Mutational analysis of a nanobody designed against a biotin carboxyl carrier domain

The target was a bacterial biotin carboxyl carrier domain-containing protein.

Target sequence: MVGTFYRRPAPDRPPFVEIGQDVGPDDAVCLVEVMKLFNTIVAGQAGRIVEICVEDATPVAVGQVLVRIDPAD

Starting nanobody, numbered sequentially along the chain: EVQLVESGGGLVQPGGSLRLSCTTSTSLSSIDLLGWYRQAPGKQRELVASITLGGITNYADSMKGRFTISRDNARNTVFLEMNNLTTEDTAVYYCNAEIPQNGFIVLDYWGQGTQVTVSS

This is the structural model for those sequences.
Amino acid sequence: MVGTFYRRPAPDRPPFVEIGQDVGPDDAVCLVEVMKLFNTIVAGQAGRIVEICVEDATPVAVGQVLVRIDPAD
Amino acid sequence: EVQLVESGGGLVQPGGSLRLSCTTSTSLSSIDLLGWYRQAPGKQRELVASITLGGITNYADSMKGRFTISRDNARNTVFLEMNNLTTEDTAVYYCNAEIPQNGFIVLDYWGQGTQVTVSS
């Protein structure tokens, strides 16, 4: 286990992304909390969100796939 | 970017065999999971077979014993050998590559598809 996956920047905010949404490389897709430090994960590649593999507030491990992107290019 | 090019589809009689090929523009050793999917008219795309970088294979239940996925790292090619084909196997077959990005994100690349038609 490396941390906790969050779909949204705060409990009262909408998710960063939804399935089917187009994203650019710098767009946030989720947060991973590790030892109370919150890390914003960006897409890193332009494309479309095709899967969000894990439910909000779920423990996750190193190398666990959280989001799948269909690259735009 | 990664390009995937499928080939080997065509018309075959029931009980026949085909071998599909998918050539990638990057080394297969950089791809975590390679797979074959298919989509028949009016149906959702479904997994047929996958193979990991370490050689672990997975098959959909209906394909067990009839289909074999394999890879040739030297030629950057993944294969699907299909035997004992039936009309239910008629579909467009797609090659898929999952490439890791940023530790938690996977880039999902698809080929254009190759048509397999099983008809007497």
């Amino acid at each position: 286990m490396v941390g906790t996956f969050y779909r949204r920047p705060a409990p009262d905010r909408p998710p960063f992304v939804e399935i089917g949404q187009d994203v650019g490389p710098d767009d946030a897709v989720c947060l991973v909390e590790v030892m109370k430090l919150f890390n914003t994960i960006v897409a890193g590649q332009a494309g479309r969100i095709v899967e969000i593999c894990v439910e909000d507030a779920t423990p996750v491990a190193v190398g666990q796939v959280l989001v799948r992107i269909d690259p735009a290019d | 970017e990664v390009q995937l090019v499928e080939s080997g589809g065509g018309l075959v009689q029931p009980g026949g065999s085909l071998r599909l090929s998918c050539t990638t523009s990057t080394s297969l050793s950089s791809i975590d999971l390679l797979g074959w999917y298919r989509q028949a008219p009016g149906k959702q795309r479904e997994l047929v077979a996958s193979i990991t970088l370490g050689g672990i294979t997975n098959y959909a239940d209906s394909m067990k014993g009839r289909f074999t996925i394999s890879r040739d790292n030297a030629r950057n090619t993944v294969f699907l050998e299909m035997n004992n084909l039936t009309t239910e196997d008629t579909a467009v077959y797609y090659c898929n590559a999952e490439i890791p990005q940023n530790g938690f994100i996977v880039l999902d690349y698809w080929g254009q598809g190759t048509q397999v038609t099983v008809s007497s």

All structures and outcomes below are unverified predictions from a structural model, not measurements.

The F104Y/D108V variant, in the binder's CDR3, was predicted to bind far more strongly than the starting design. Tyr104 lost the phenylalanine's contact with target Val2 but kept those with Val32, Ile41 and Leu66, along with backbone hydrogen bonds to Leu66 and Val67. Val108 retained a backbone bond to target Ile69 and, like binder Val106, gained contact with Arg68, whose long side chain offers nonpolar surface. The two effects were not separated, and both mutations were carried forward.

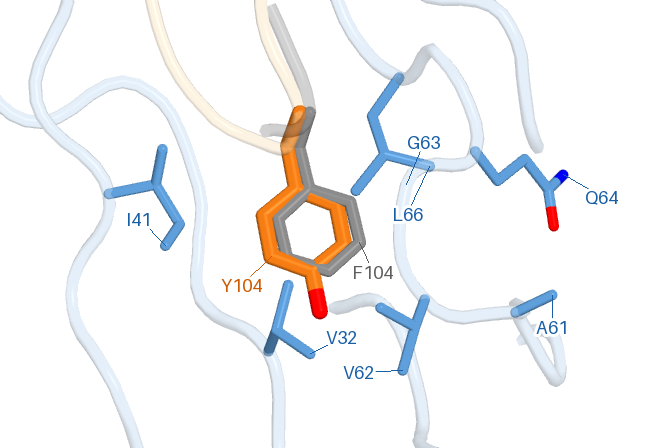
F104Y near target Val32, Ile41 and Leu66, with the old side chain gray, the new one orange and target residues blue. In every panel, a dashed line is a polar contact in that particular model; the discussion ignores those that don't recur across predictions.

Set against the best design so far, G103T/V106A was indistinguishable in predicted binding and was not kept. Thr103 reached target Val62, whereas glycine had only grazed Gly63 and Gln64. The smaller Ala106 lost target Arg68 but kept Val65 and its backbone bonds to Val67 and Ile69. Gain and loss may have cancelled.

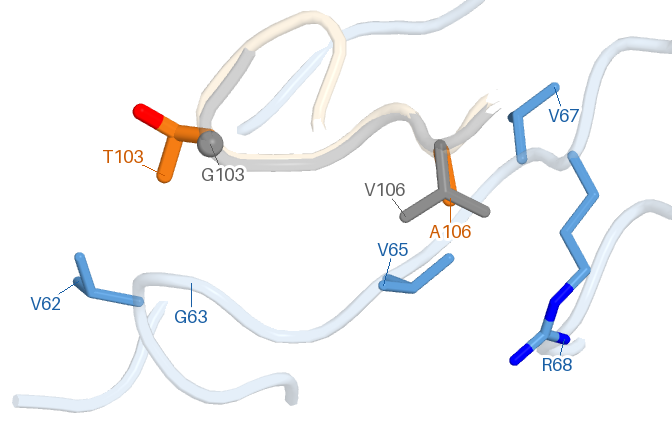
V106A and G103T near target Val62, Val65 and Arg68.

The Y104Q/I105M/V106E variant fell far short in computed binding, and no reliable complex emerged. Binder Ile105 had lain against target Val29, Ile41, Ala43 and Ile69. Changing it while making both neighbours polar probably suited this hydrophobic surface poorly.

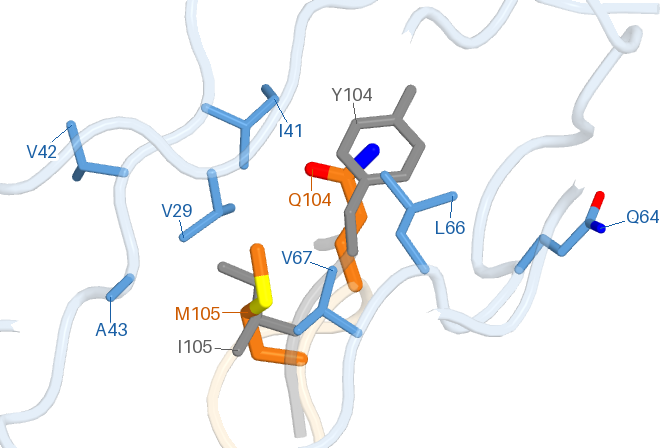
Y104Q and I105M near target Val29, Ile41 and Leu66.

G103P/I105L/Y109F was expected to leave the nanobody less able to bind. Pro103 remained peripheral, and Phe109 met target Pro71 as tyrosine had. Leu105, branched differently from isoleucine, exchanged target Val29 and Ile69 for Val67, and binder Asn102 lost a hydrogen bond to the target's Val42 backbone. The loop may have sat less snugly.

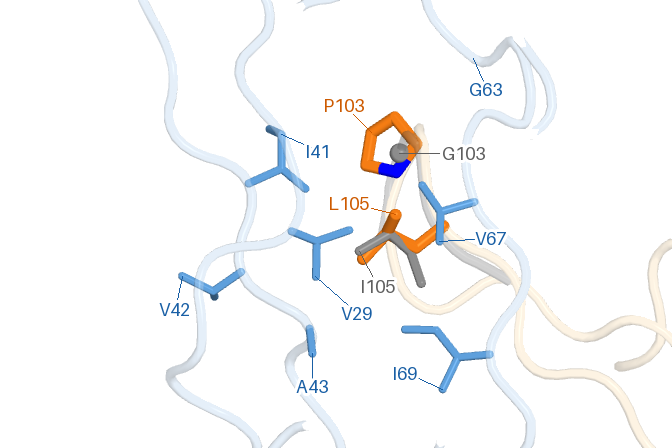
I105L and G103P near target Val29, Ile41, Gly63 and Ile69.

Predicted binding under E98V/G103S/Y104H was greatly impaired. Val98 gave up the glutamate's salt bridge to target Arg68, while Ser103 made little contact. His104 gained a hydrogen bond to the target's Gln64 backbone but lost Val32 and Ile41. The new bond apparently could not offset the lost charge pairing and hydrophobic cover.

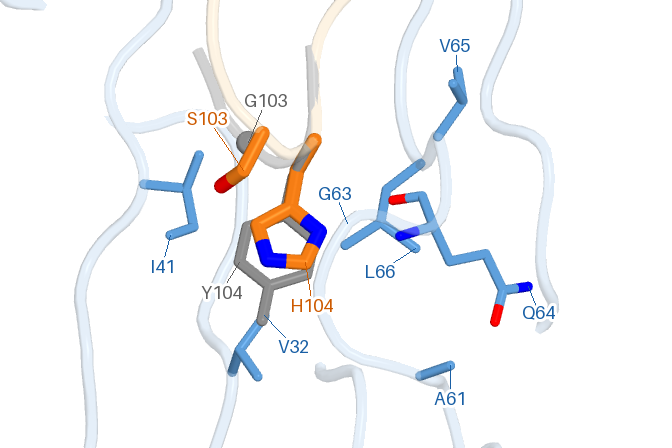
Y104H and G103S near target Val32, Ile41 and Gln64.

The Q101I/G103T/L107K variant seemed, in the model, to bind more strongly and became the best design so far. Ile101 lost glutamine's hydrogen bond to the target's Gly44 backbone but lay against Gly44 and Gln45. Thr103 again reached target Val62, and binder Ile105 gained Val67. Lys107 hydrogen-bonded to target Gln45 and kept Pro71, though it lost leucine's contact with Ile69. No single mutation could be credited.

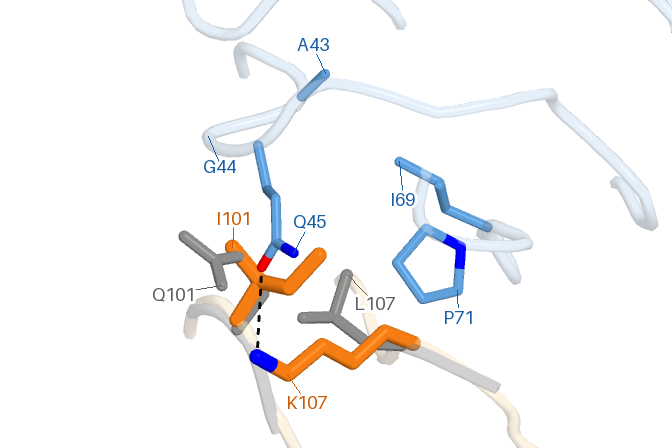
L107K and Q101I near target Gly44, Gln45 and Pro71.

Compared with this design, L33N/V106A/K107L had inferior predicted binding. Position 33, in CDR1, made no lasting contact in either form. Ala106 lost target Arg68, and Leu107 traded the Gln45 hydrogen bond for nonpolar contact with Gln45 and Ile69. Binder Ile101, Asn102 and Ile105 also lost their contacts with target Gln45, Val42 and Val29, respectively.

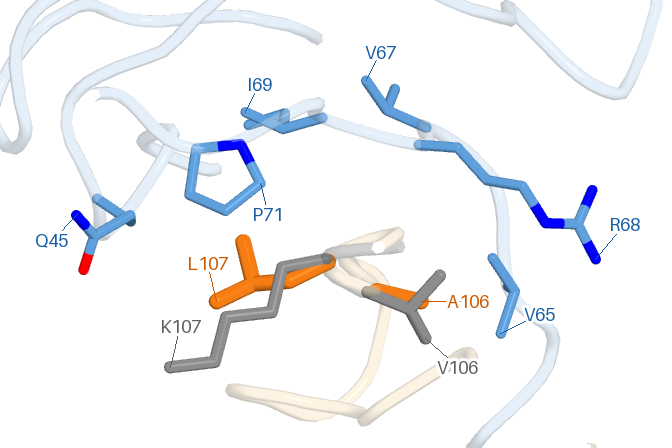
V106A and K107L near target Gln45, Arg68 and Ile69.

N58K/V106A/K107L underperformed the best design so far in computed binding. Position 58, in CDR2, held no stable contact before or after. Positions 106 and 107 changed as in the previous variant, and binder Ile105 slipped from target Val29 and Ala43.

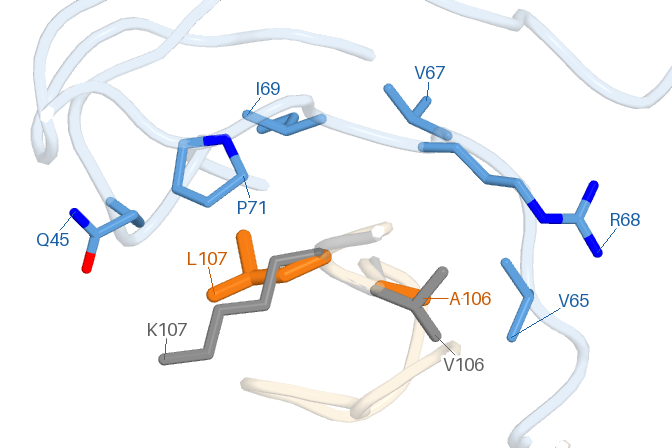
V106A and K107L near target Gln45, Val65 and Arg68.

V106A/K107L alone was also expected to leave the nanobody less able to bind. The Arg68 contact and the Gln45 hydrogen bond again disappeared, as did the contacts of binder Ile101 with Gln45, Asn102 with Val42 and Ile105 with Val29. The pair could therefore account for the two preceding results without the CDR1 or CDR2 mutations.

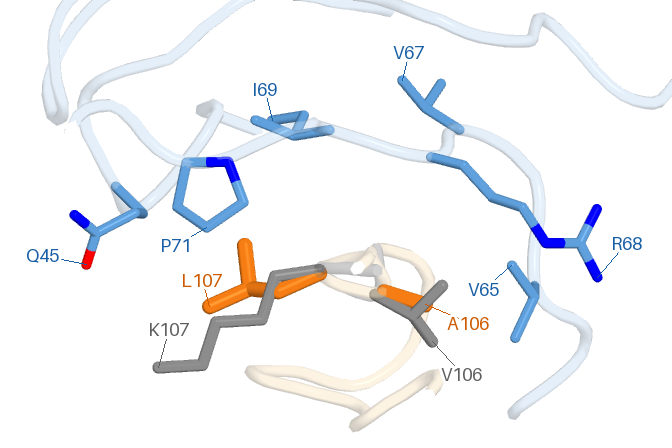
V106A and K107L near target Arg68, Ile69 and Pro71.

Modelled binding under T103V/V108L/Y109I was impaired. Leu108 kept valine's contacts, but Val103 lost target Val62 and Ile109 lost Pro71, against which an aromatic ring can lie flat. Binder Asn102 and Lys107 also lost their hydrogen bonds, and Ile105 left target Val29. Added hydrophobicity apparently did not make up for a poorer fit.

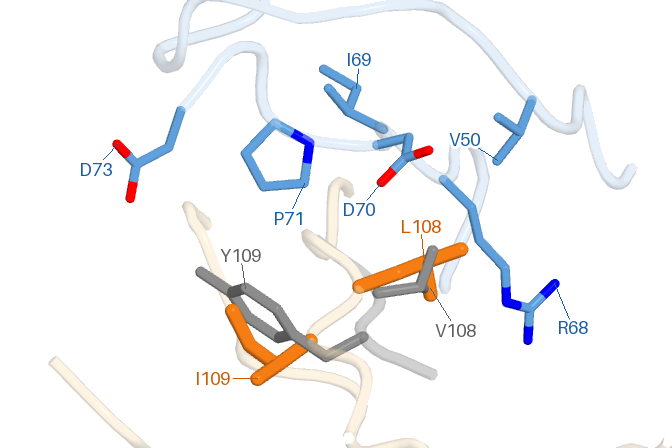
V108L and Y109I near target Arg68, Ile69 and Pro71.

The T57I/V106A variant appeared to bind less strongly in the model. Position 57, in CDR2, had no persistent contact as either residue. Ala106 again lost target Arg68, and binder Ile105 lost Ala43, suggesting that the smaller side chain carried a cost in this setting.

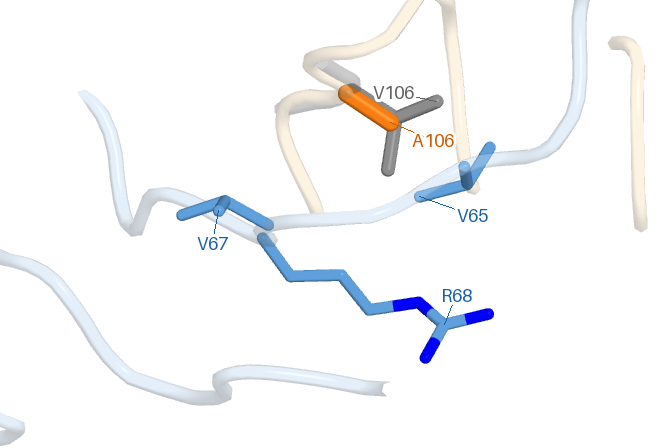
V106A near target Val65, Val67 and Arg68.

Against the best design so far, E98S/I101R/Y104L was far inferior in predicted binding and had no dependable placement on the target. It removed the salt-bridge partner of target Arg68, put a charge where isoleucine had met Gly44 and Gln45, and dropped the ring covering Val32, Ile41, Val62 and Leu66. Any of these could have contributed.

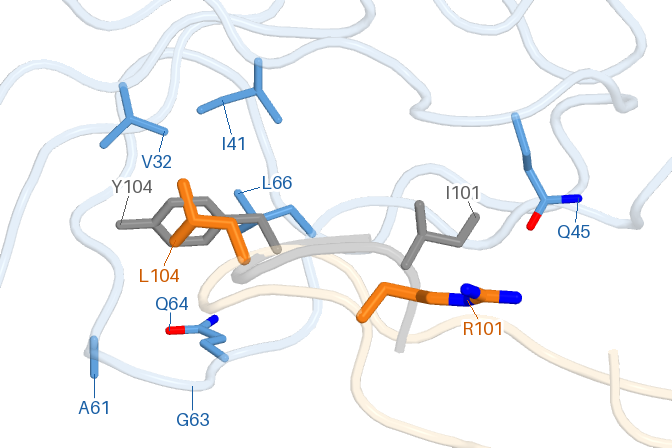
Y104L and I101R near target Val32, Ile41, Gln45 and Leu66.

I101P/K107H/Y109H also fell far short in computed binding, with no trustworthy complex. The replaced residues had contacted target Gly44, Gln45 and Pro71. Proline may have constrained the loop, and histidine has less reach than lysine and less nonpolar surface than tyrosine.

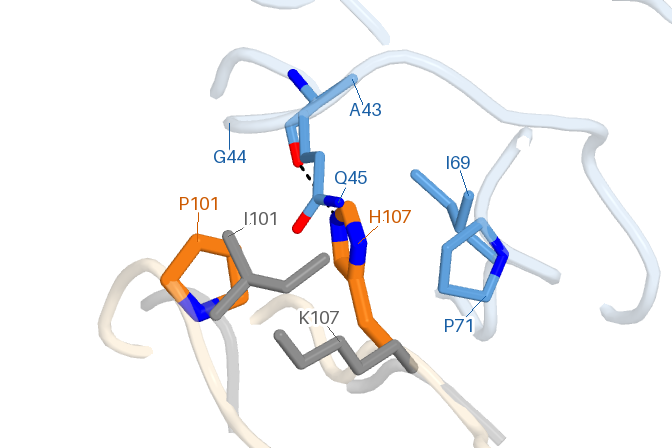
K107H and I101P near target Gly44, Gln45 and Pro71.

T57I/K107L was expected to leave the nanobody about as able to bind, and was not kept. Ile57 again formed no lasting contact, while Leu107 replaced the hydrogen bond to target Gln45 with nonpolar contact at Gln45 and Ile69. Lysine and leucine thus looked comparable, pointing to V106A as the likelier liability in the V106A/K107L pair.

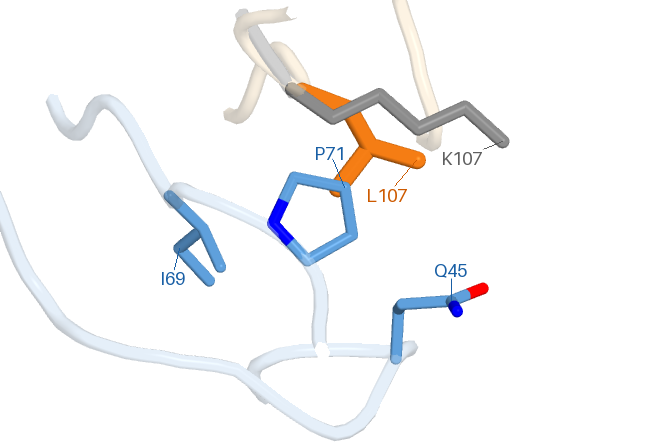
K107L near target Gln45, Ile69 and Pro71.

Predicted binding under Y104Q/V108T/Y109G was severely impaired, and the model could not place the nanobody with confidence. Both tyrosine rings were gone, and a hydroxyl replaced a methyl of the valine that had met target Arg68. Too little nonpolar surface probably remained for the target's Val32/Ile41 patch and Pro71.

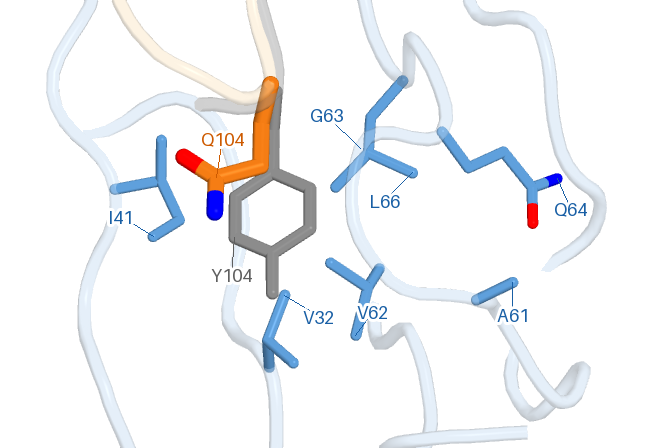
Y104Q near target Val32, Ile41, Val62 and Leu66.

The P100T/V106A/K107L variant seemed, in the model, to bind more strongly and became the best design so far. Thr100 only brushed target Val65, where proline had made no stable contact. Positions 106 and 107 changed as before, while binder Ile101 lost target Gln45 and Ile105 lost Val29 and Ala43. Because V106A/K107L alone had fared worse, P100T accounted for the difference. The contacts did not explain it, although removing proline may have relaxed the CDR3 backbone.

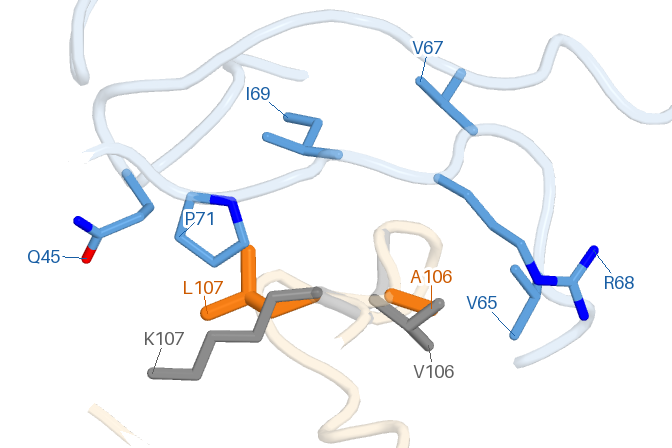
V106A and K107L near target Gln45, Val65, Arg68 and Ile69.

Set against this design, I101L/N102D/L107I was far inferior in predicted binding. Leu101 and Ile107 kept their predecessors' contacts, and binder Thr103 gained target Gly63, but Tyr104 lost Val62. Asp102 lost the hydrogen bond to the target's Val42 backbone. Aspartate lacks asparagine's side-chain hydrogen donor, a plausible cause that was not tested alone.

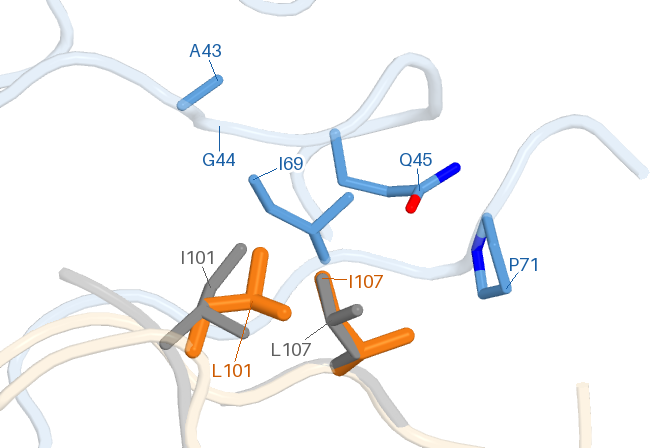
L107I and I101L near target Gly44, Gln45, Ile69 and Pro71.

The best design overall carried P100T, Q101I, G103T, F104Y, V106A and D108V, with position 107 restored to leucine. It was predicted to bind far better than the starting design, with moderate confidence in the modelled interface.

Final sequence: EVQLVESGGGLVQPGGSLRLSCTTSTSLSSIDLLGWYRQAPGKQRELVASITLGGITNYADSMKGRFTISRDNARNTVFLEMNNLTTEDTAVYYCNAEITINTYIALVYWGQGTQVTVSS

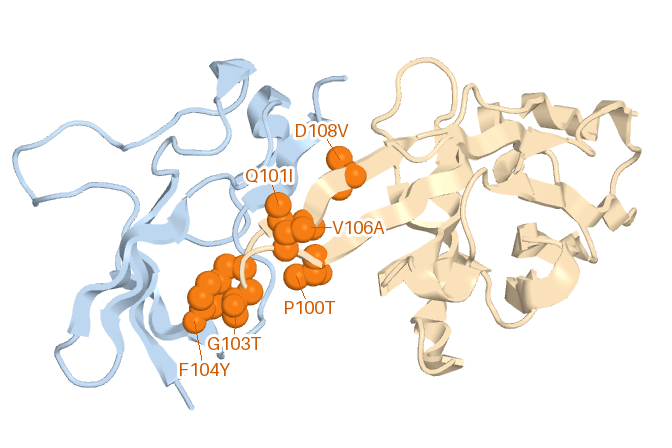
The final complex, with the target pale blue, the binder pale orange and side chains that differ from the start as orange spheres.

Overall, the predictions favored a CDR3 lying along the target's strand, with binder positions 104, 106 and 108 forming backbone hydrogen bonds to target Leu66, Val67 and Ile69. The favored side chains were tyrosine at 104 over target Val32, Ile41, Val62 and Leu66, isoleucine at 105 against Ile41 and Ile69, valine at 108 against Arg68, and an aromatic ring at 109 against Pro71. Binder Glu98 paired with target Arg68, and Asn102 bonded to the Val42 backbone. The best design also had isoleucine at 101 and threonine at 100 and 103. Position 107 accepted leucine or lysine, whereas alanine at 106 appeared tolerated in some settings rather than helpful. The predictions argued against nonaromatic residues or histidine at 104, loss of the acid at 98 and aspartate at 102, although each was tested only alongside other mutations.